The starting design was a 120-residue nanobody set against a zinc-finger domain-containing protein from a Pseudonocardiaceae bacterium, touching it with all three CDR loops and part of its framework.

Target, possibly one domain of the protein: MILWQLNDSSRHGYDAPAPIIGDQVRALCGVSLVITREGLTEDAWEGRPPLCVDCATAYVERHAMATQP

Starting nanobody: QVQLQESGGGLVQAGGSLRLSCAASGSIDGIDVMGWYRQAPGKEREFVAGILSDGYTLYADSVKGRFTISRDNDTVYLQMNSLKPEDTAVYYCAAIKFGTEGHHGAQFYWGQGTQVTVSS

Numbering runs sequentially along each chain, not by an antibody scheme. In CDR1, Asp32 formed a salt bridge with target Arg11. CDR2 and the framework lay along the target helix carrying Val53, Thr57 and Val60. In CDR3, Phe98 sat among target Trp4, Leu51 and Tyr59, while Phe108 also leaned on that tyrosine.

All structures and binding effects here were computed, not measured.

## Variant 1: F98S and F108Y

Together, F98S and F108Y lowered predicted affinity. Ser98 kept only the contact with target Trp4, giving up Leu51, Tyr59 and a backbone hydrogen bond to Arg11. Binder Tyr108 still rested on target Tyr59. Removing a large ring from a hydrophobic cluster was the likelier cause, though the pairing left that unproven.

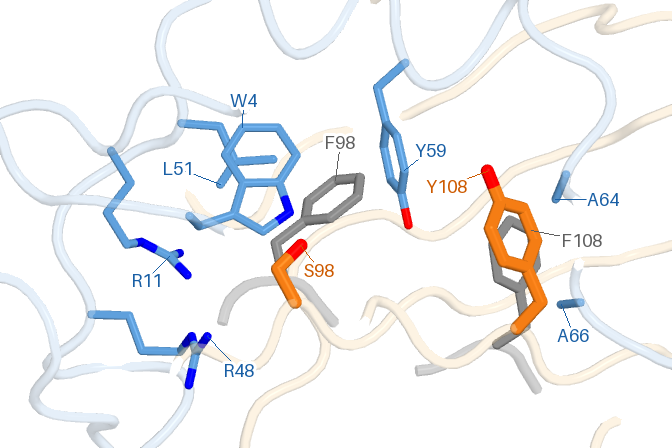
F98S and F108Y near target Trp4, Leu51 and Tyr59, with old side chains in gray, new ones in orange and target residues in blue. The close-ups each come from a single predicted structure, whose polar contacts are dashed; a bond that most other predictions lack is treated as absent in the text.

## Variant 2: D29E and Y56N

D29E with Y56N scored level with the starting design, which remained the running best. Binder position 29 had no consistent partner with either acid. In CDR2, Asn56 touched target Val53 as tyrosine had, suggesting that this contact did not need a ring.

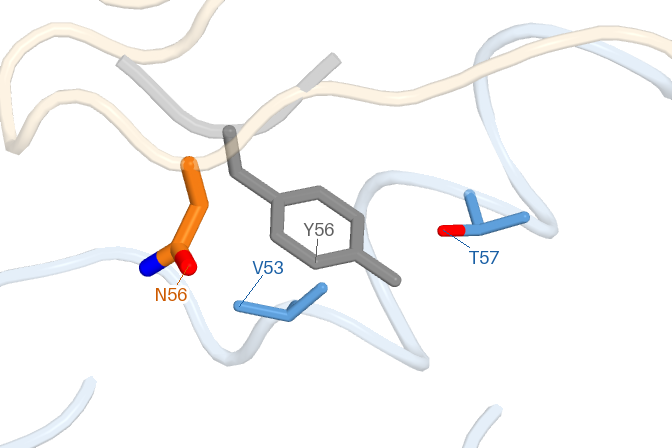
Y56N beside target Val53 and Thr57.

## Variant 3: D29L and L52F

The variant carrying D29L and L52F underperformed in silico. Binder Leu29 made no lasting contact. In CDR2, Leu52 had only grazed target Leu51, Val53 and Ala56, whereas phenylalanine settled against the last two. The contacts did not explain the decline.

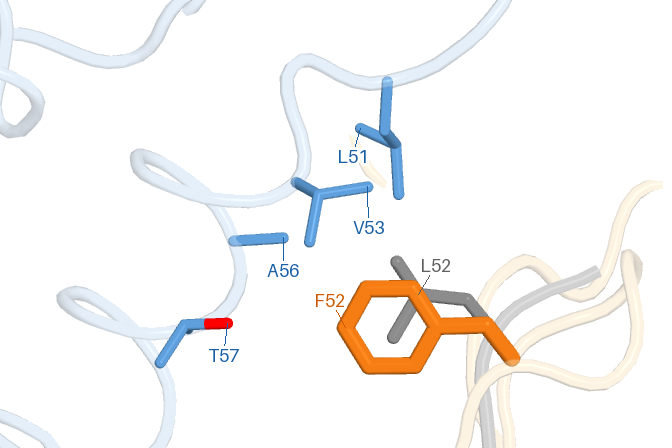
L52F near target Leu51, Val53 and Ala56.

## Variant 4: D54G and Y56D

D54G and Y56D were predicted to be tolerated, without a gain, and were not kept. Binder position 54 had no stable contact before or after, and Leu52 picked up target Ala56. Even aspartate at binder position 56 stayed against target Val53, again pointing to a permissive site.

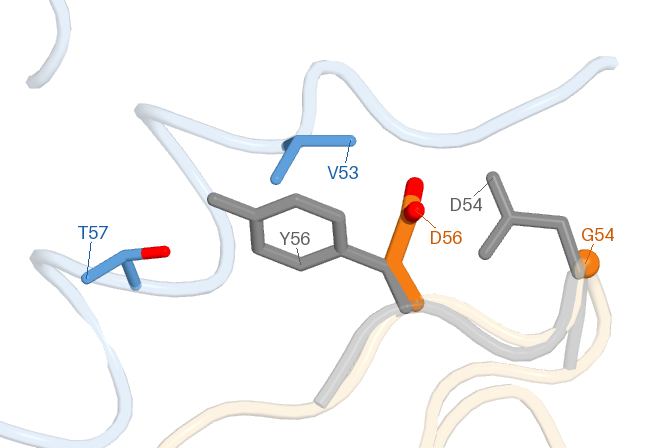
Y56D and D54G with target Val53 and Thr57.

## Variant 5: D32Q

With D32Q alone, predicted affinity fell. Binder Asp32 had paired with target Arg11 and touched Leu51, and the glutamine variant could not be placed reliably on the target. Glutamine can form hydrogen bonds but carries no charge, so the missing salt bridge was a plausible cause.

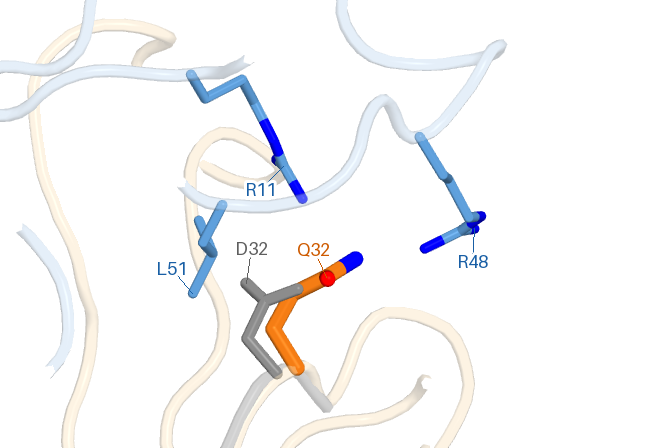
D32Q near target Arg11, Arg48 and Leu51.

## Variant 6: T100R and F108Y

Combining T100R and F108Y gave a design that scored below the running best. In CDR3, Thr100 had brushed target Trp45, but arginine found no steady partner. Binder Tyr108 kept the contact with target Tyr59. These small differences did not single out either change.

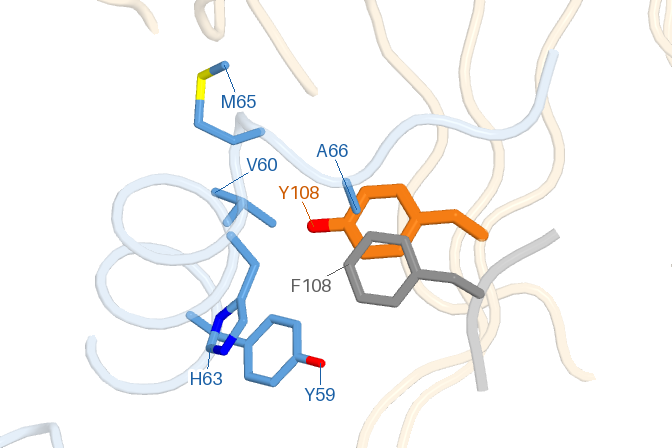
F108Y beside target Tyr59, Val60 and His63.

## Variant 7: V33I and F108W

Predicted affinity rose with V33I and F108W, and both entered the running best. In CDR1, isoleucine's extra carbon turned glancing contacts with target Leu51 and Val60 into real packing. Binder Trp108 hydrogen-bonded to target Tyr59 and spread across Tyr59, His63 and Thr67. Binder Glu101 also no longer sat close to the like-charged target Glu42. Fuller packing and less repulsion may both have helped, but neither change was tested alone.

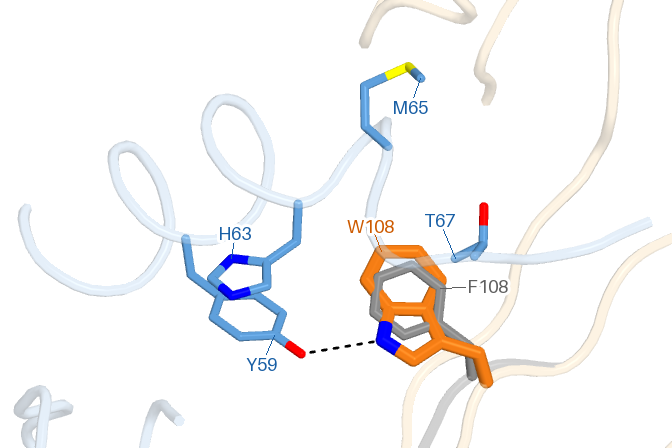
F108W among target Tyr59, His63 and Thr67.

## Variant 8: G30Q and T100S

G30Q plus T100S outperformed the running best in silico and replaced it. Binder Gln30 kept glycine's backbone hydrogen bond to target Arg48 and added packing against that residue. Binder Thr100 had by now engaged target Glu42 and Trp45, and serine retained only Trp45. The pair thus gained despite losing a hydrogen bond to Glu42, possibly through the added contact in CDR1.

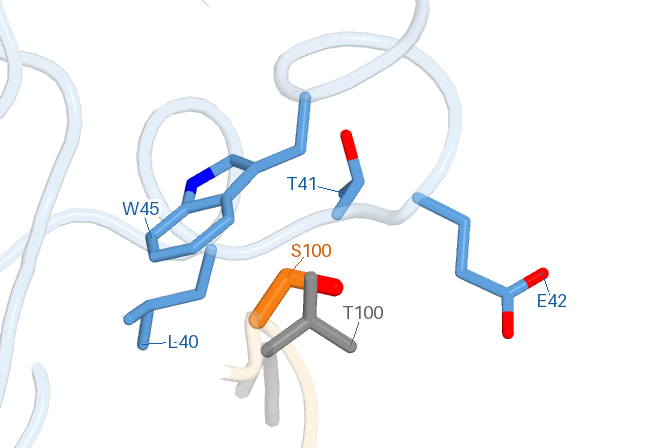
T100S near target Glu42 and Trp45.

## Variant 9: F98L

F98L left predicted affinity about where it was and was not carried forward. Like phenylalanine, binder Leu98 reached target Trp4, Trp45, Leu51 and Tyr59, with a backbone hydrogen bond to Arg48. Hydrophobic bulk seemed to matter more here than aromaticity.

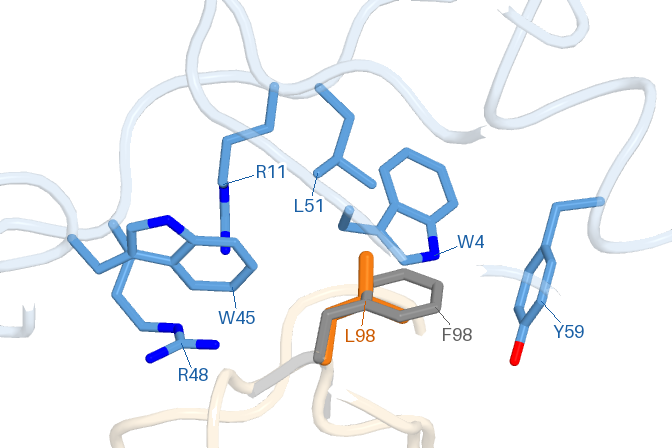
F98L among target Trp4, Trp45, Leu51 and Tyr59.

## Variant 10: T57R

T57R was predicted to be advantageous and joined the running best. Neither threonine nor arginine at this CDR2 position held a contact with the target, and elsewhere binder Phe98 lost touch with target Trp45. The gain belonged to this one change, but the contacts offered no reason for it.

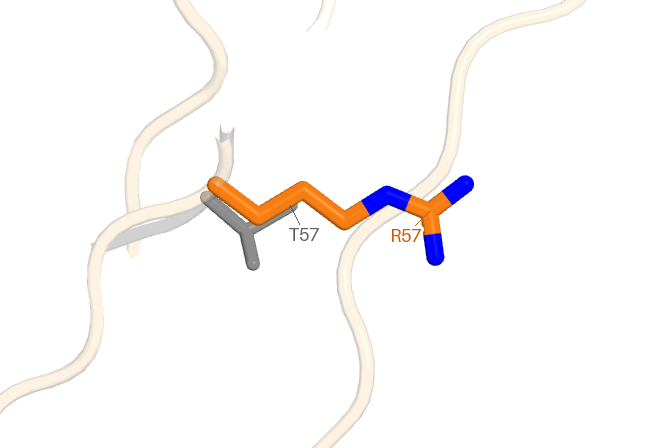
T57R, with no target residue close enough to be drawn.

## Variant 11: D32S and I96R

Predicted affinity fell sharply with D32S and I96R. Binder Asp32 had been bridging target Arg11 and Arg48, and binder Ile96 had rested on target Tyr59. The variant had no trustworthy placement, so its contacts were unknown. Removing an acid beside two arginines and putting a positive charge in a nonpolar contact could each have hurt.

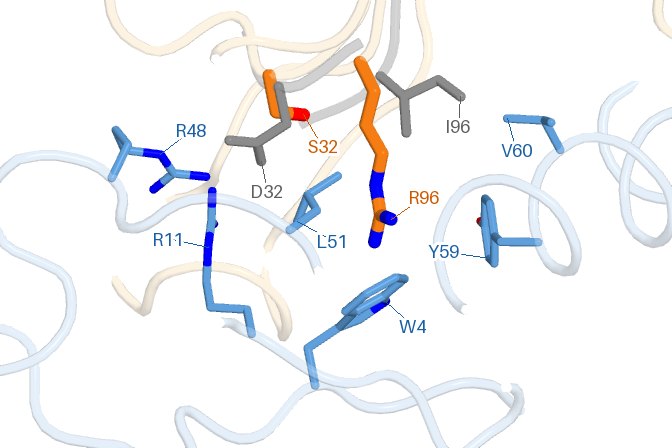
I96R and D32S laid onto the earlier design's pose, near target Arg11, Arg48 and Tyr59.

## Variant 12: E101P

The modelled interface deteriorated with E101P. Binder Glu101 had made a backbone-to-backbone hydrogen bond with target Leu40. Proline touched more of the target, adding Glu42 and Trp45 to Leu40 and Thr41, but the bond disappeared, and binder Ser100 left Trp45. Proline's rigid backbone, which lacks an amide hydrogen, may have suited this stretch of CDR3 poorly.

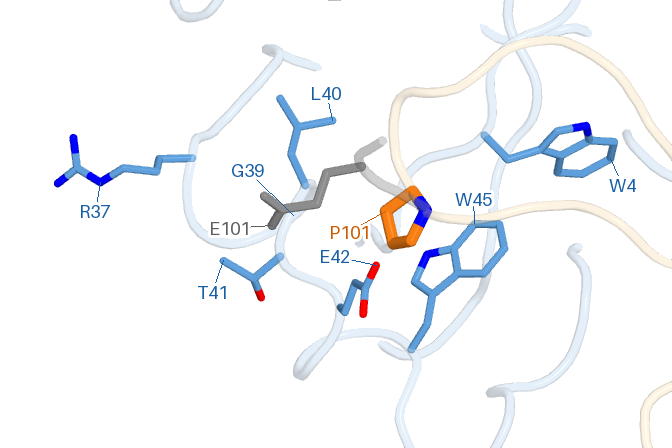
E101P beside target Leu40, Thr41, Glu42 and Trp45.

## Variant 13: L58Y and S100T

L58Y with S100T scored below the running best. In CDR2, Tyr58 traded target Ala56 for Val60 and Glu61, hydrogen-bonding to the latter. Binder Thr100 stayed on target Trp45, but neighboring Glu101 lost its backbone bond to target Leu40. The new contacts apparently did not repay the losses, although the blame could not be divided.

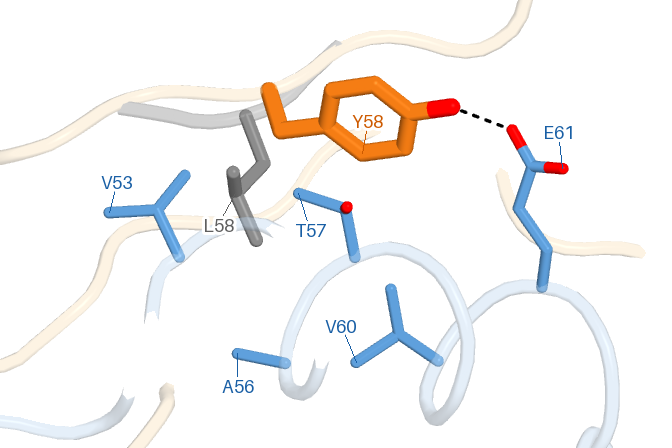
L58Y along target Ala56, Thr57, Val60 and Glu61.

## Variant 14: G99R and S100R

G99R and S100R together matched the running best in silico and were not retained. Binder position 99 still only skimmed target Trp45. Arg100 lay against target Thr41, Glu42 and Trp45 and hydrogen-bonded to the Leu40 backbone, while binder Glu101 let go of that segment. One attachment may simply have replaced another.

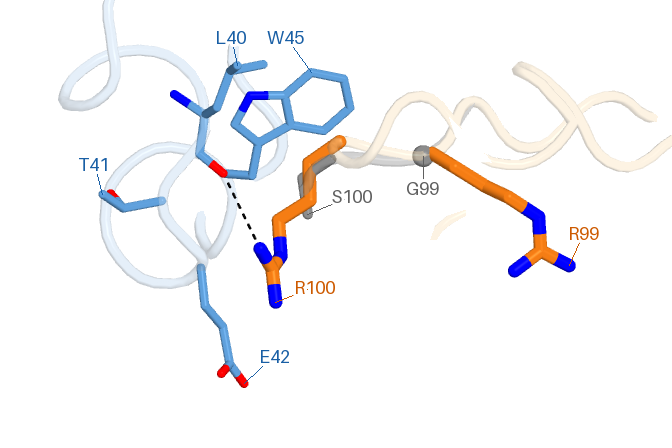
S100R and G99R near target Leu40, Thr41, Glu42 and Trp45.

## Variant 15: E101P and W108F

E101P combined with W108F was predicted to be severely damaging. Binder Pro101 touched only target Glu42, without the backbone bond to Leu40. Binder Phe108 stayed on target Tyr59 but lost the hydrogen bond to it and the contact with Thr67. The fall exceeded that for E101P alone, suggesting that tryptophan mattered in this setting.

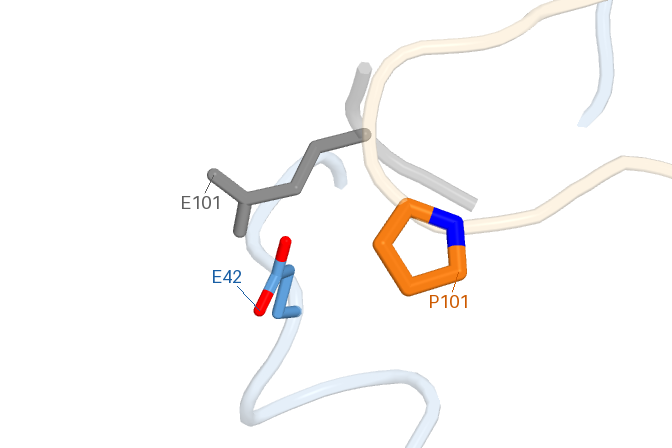
E101P near target Glu42, with the old binder laid onto the new pose.

## Variant 16: F98W and W108Y

Predicted affinity held steady with F98W and W108Y, so the running best stood. Binder Trp98 preserved the contacts with target Trp4, Leu51, Tyr59 and Arg48. Binder Tyr108 no longer reached target Thr67 but still hydrogen-bonded to Tyr59. A phenylalanine side chain cannot make that bond, which may be why tyrosine sufficed here.

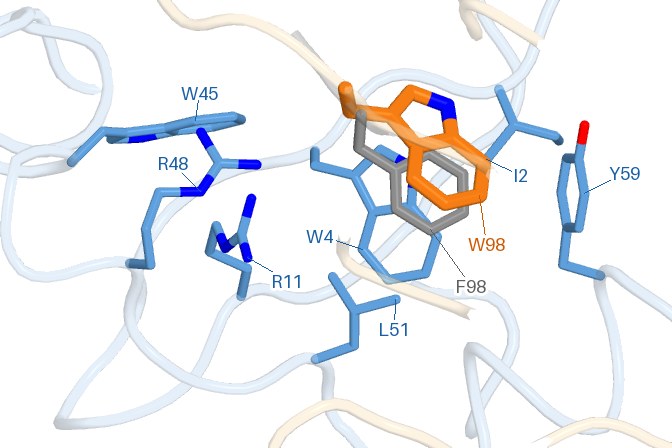
F98W among target Trp4, Arg48, Leu51 and Tyr59.

## Variant 17: S100L

S100L underperformed in silico. Leucine kept target Trp45 and added Glu42, but binder Glu101 lost its backbone bond to target Leu40 and its packing there and on Thr41. Unlike the arginine in variant 14, leucine offered no replacement hydrogen bond, a possible reason for the different result.

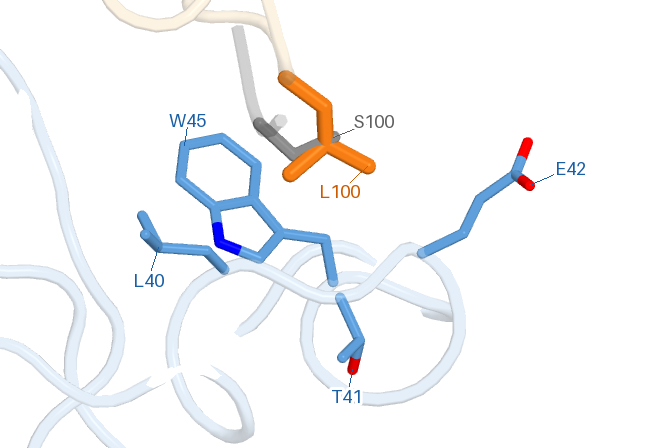
S100L beside target Leu40, Glu42 and Trp45.

## Variant 18: F98P and W108F

With F98P and W108F, the modelled interface deteriorated badly. Binder Pro98 kept target Trp4 and Leu51 but lost Tyr59 and the backbone bond to Arg48. Binder Phe108 touched target Tyr59 and His63 without a hydrogen bond, and binder Glu101 lost its bond to target Leu40. Both changes removed interactions with Tyr59, and their effects may have compounded.

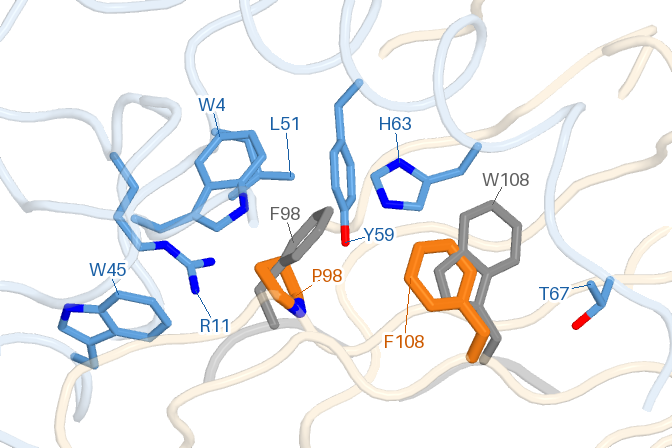
F98P and W108F near target Trp4, Leu51, Tyr59 and His63.

## Variant 19: I33L and L58F

I33L and L58F scored far below the running best. Binder Leu33 kept target Val60 but lost Leu51, while binder Phe58 exchanged target Ala56 for Val60. The binder's Leu52 and Ile96 also came away from target Ala56 and Tyr59, respectively. Both changes preserved hydrophobic character, so side-chain shape was the more likely problem.

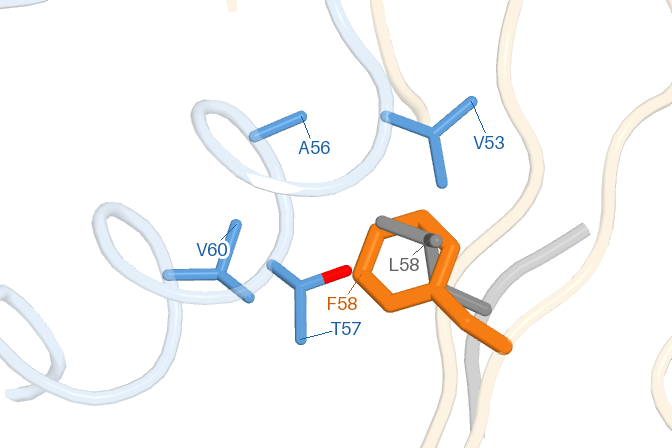
L58F along target Ala56, Thr57 and Val60.

## The overall best

The best design was variant 10, carrying G30Q, V33I, T57R, T100S and F108W. Its predicted affinity was far above that of the start, although its interface was modelled with only moderate confidence.

Final sequence: QVQLQESGGGLVQAGGSLRLSCAASGSIDQIDIMGWYRQAPGKEREFVAGILSDGYRLYADSVKGRFTISRDNDTVYLQMNSLKPEDTAVYYCAAIKFGSEGHHGAQWYWGQGTQVTVSS

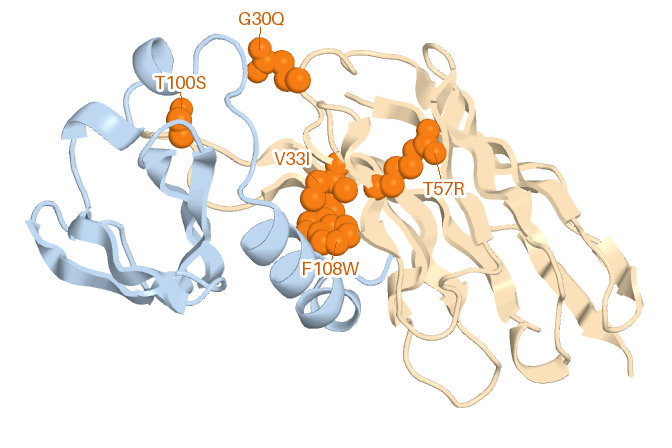
The final complex, with the target in pale blue, the binder in pale orange and side chains that differ from the start as orange spheres.

## What this target wants

The predictions favored hydrophobic coverage of target Trp4, Leu51, Tyr59 and Val60. At binder position 98 that meant a sizable nonpolar side chain: phenylalanine, leucine or, in a paired change, tryptophan. Isoleucines at 33 and 96 completed the patch. Position 108 fared best with a ring that hydrogen-bonded to target Tyr59, as tryptophan did. Tyrosine managed this in one tolerated variant but not in two poorer ones.

Around that patch, the models favored binder Asp32 facing target Arg11 and Arg48, and a hydrogen bond from CDR3 to the backbone of target Leu40, supplied by Glu101 beside a small Ser100. Binder Leu52 and Leu58 lined the target helix, with framework residues extending the interface to the target's C-terminus. Gln30 arrived in a favorable pair, Arg57 helped for no visible reason, and position 56 was permissive.

The predictions argued against neutralizing binder Asp32, or placing proline at 101 or leucine at 100. On the weaker evidence of paired changes, they also disfavored serine or proline at 98, arginine at 96, leucine at 33, a return to phenylalanine at 108, and aromatic rings at 52 or 58.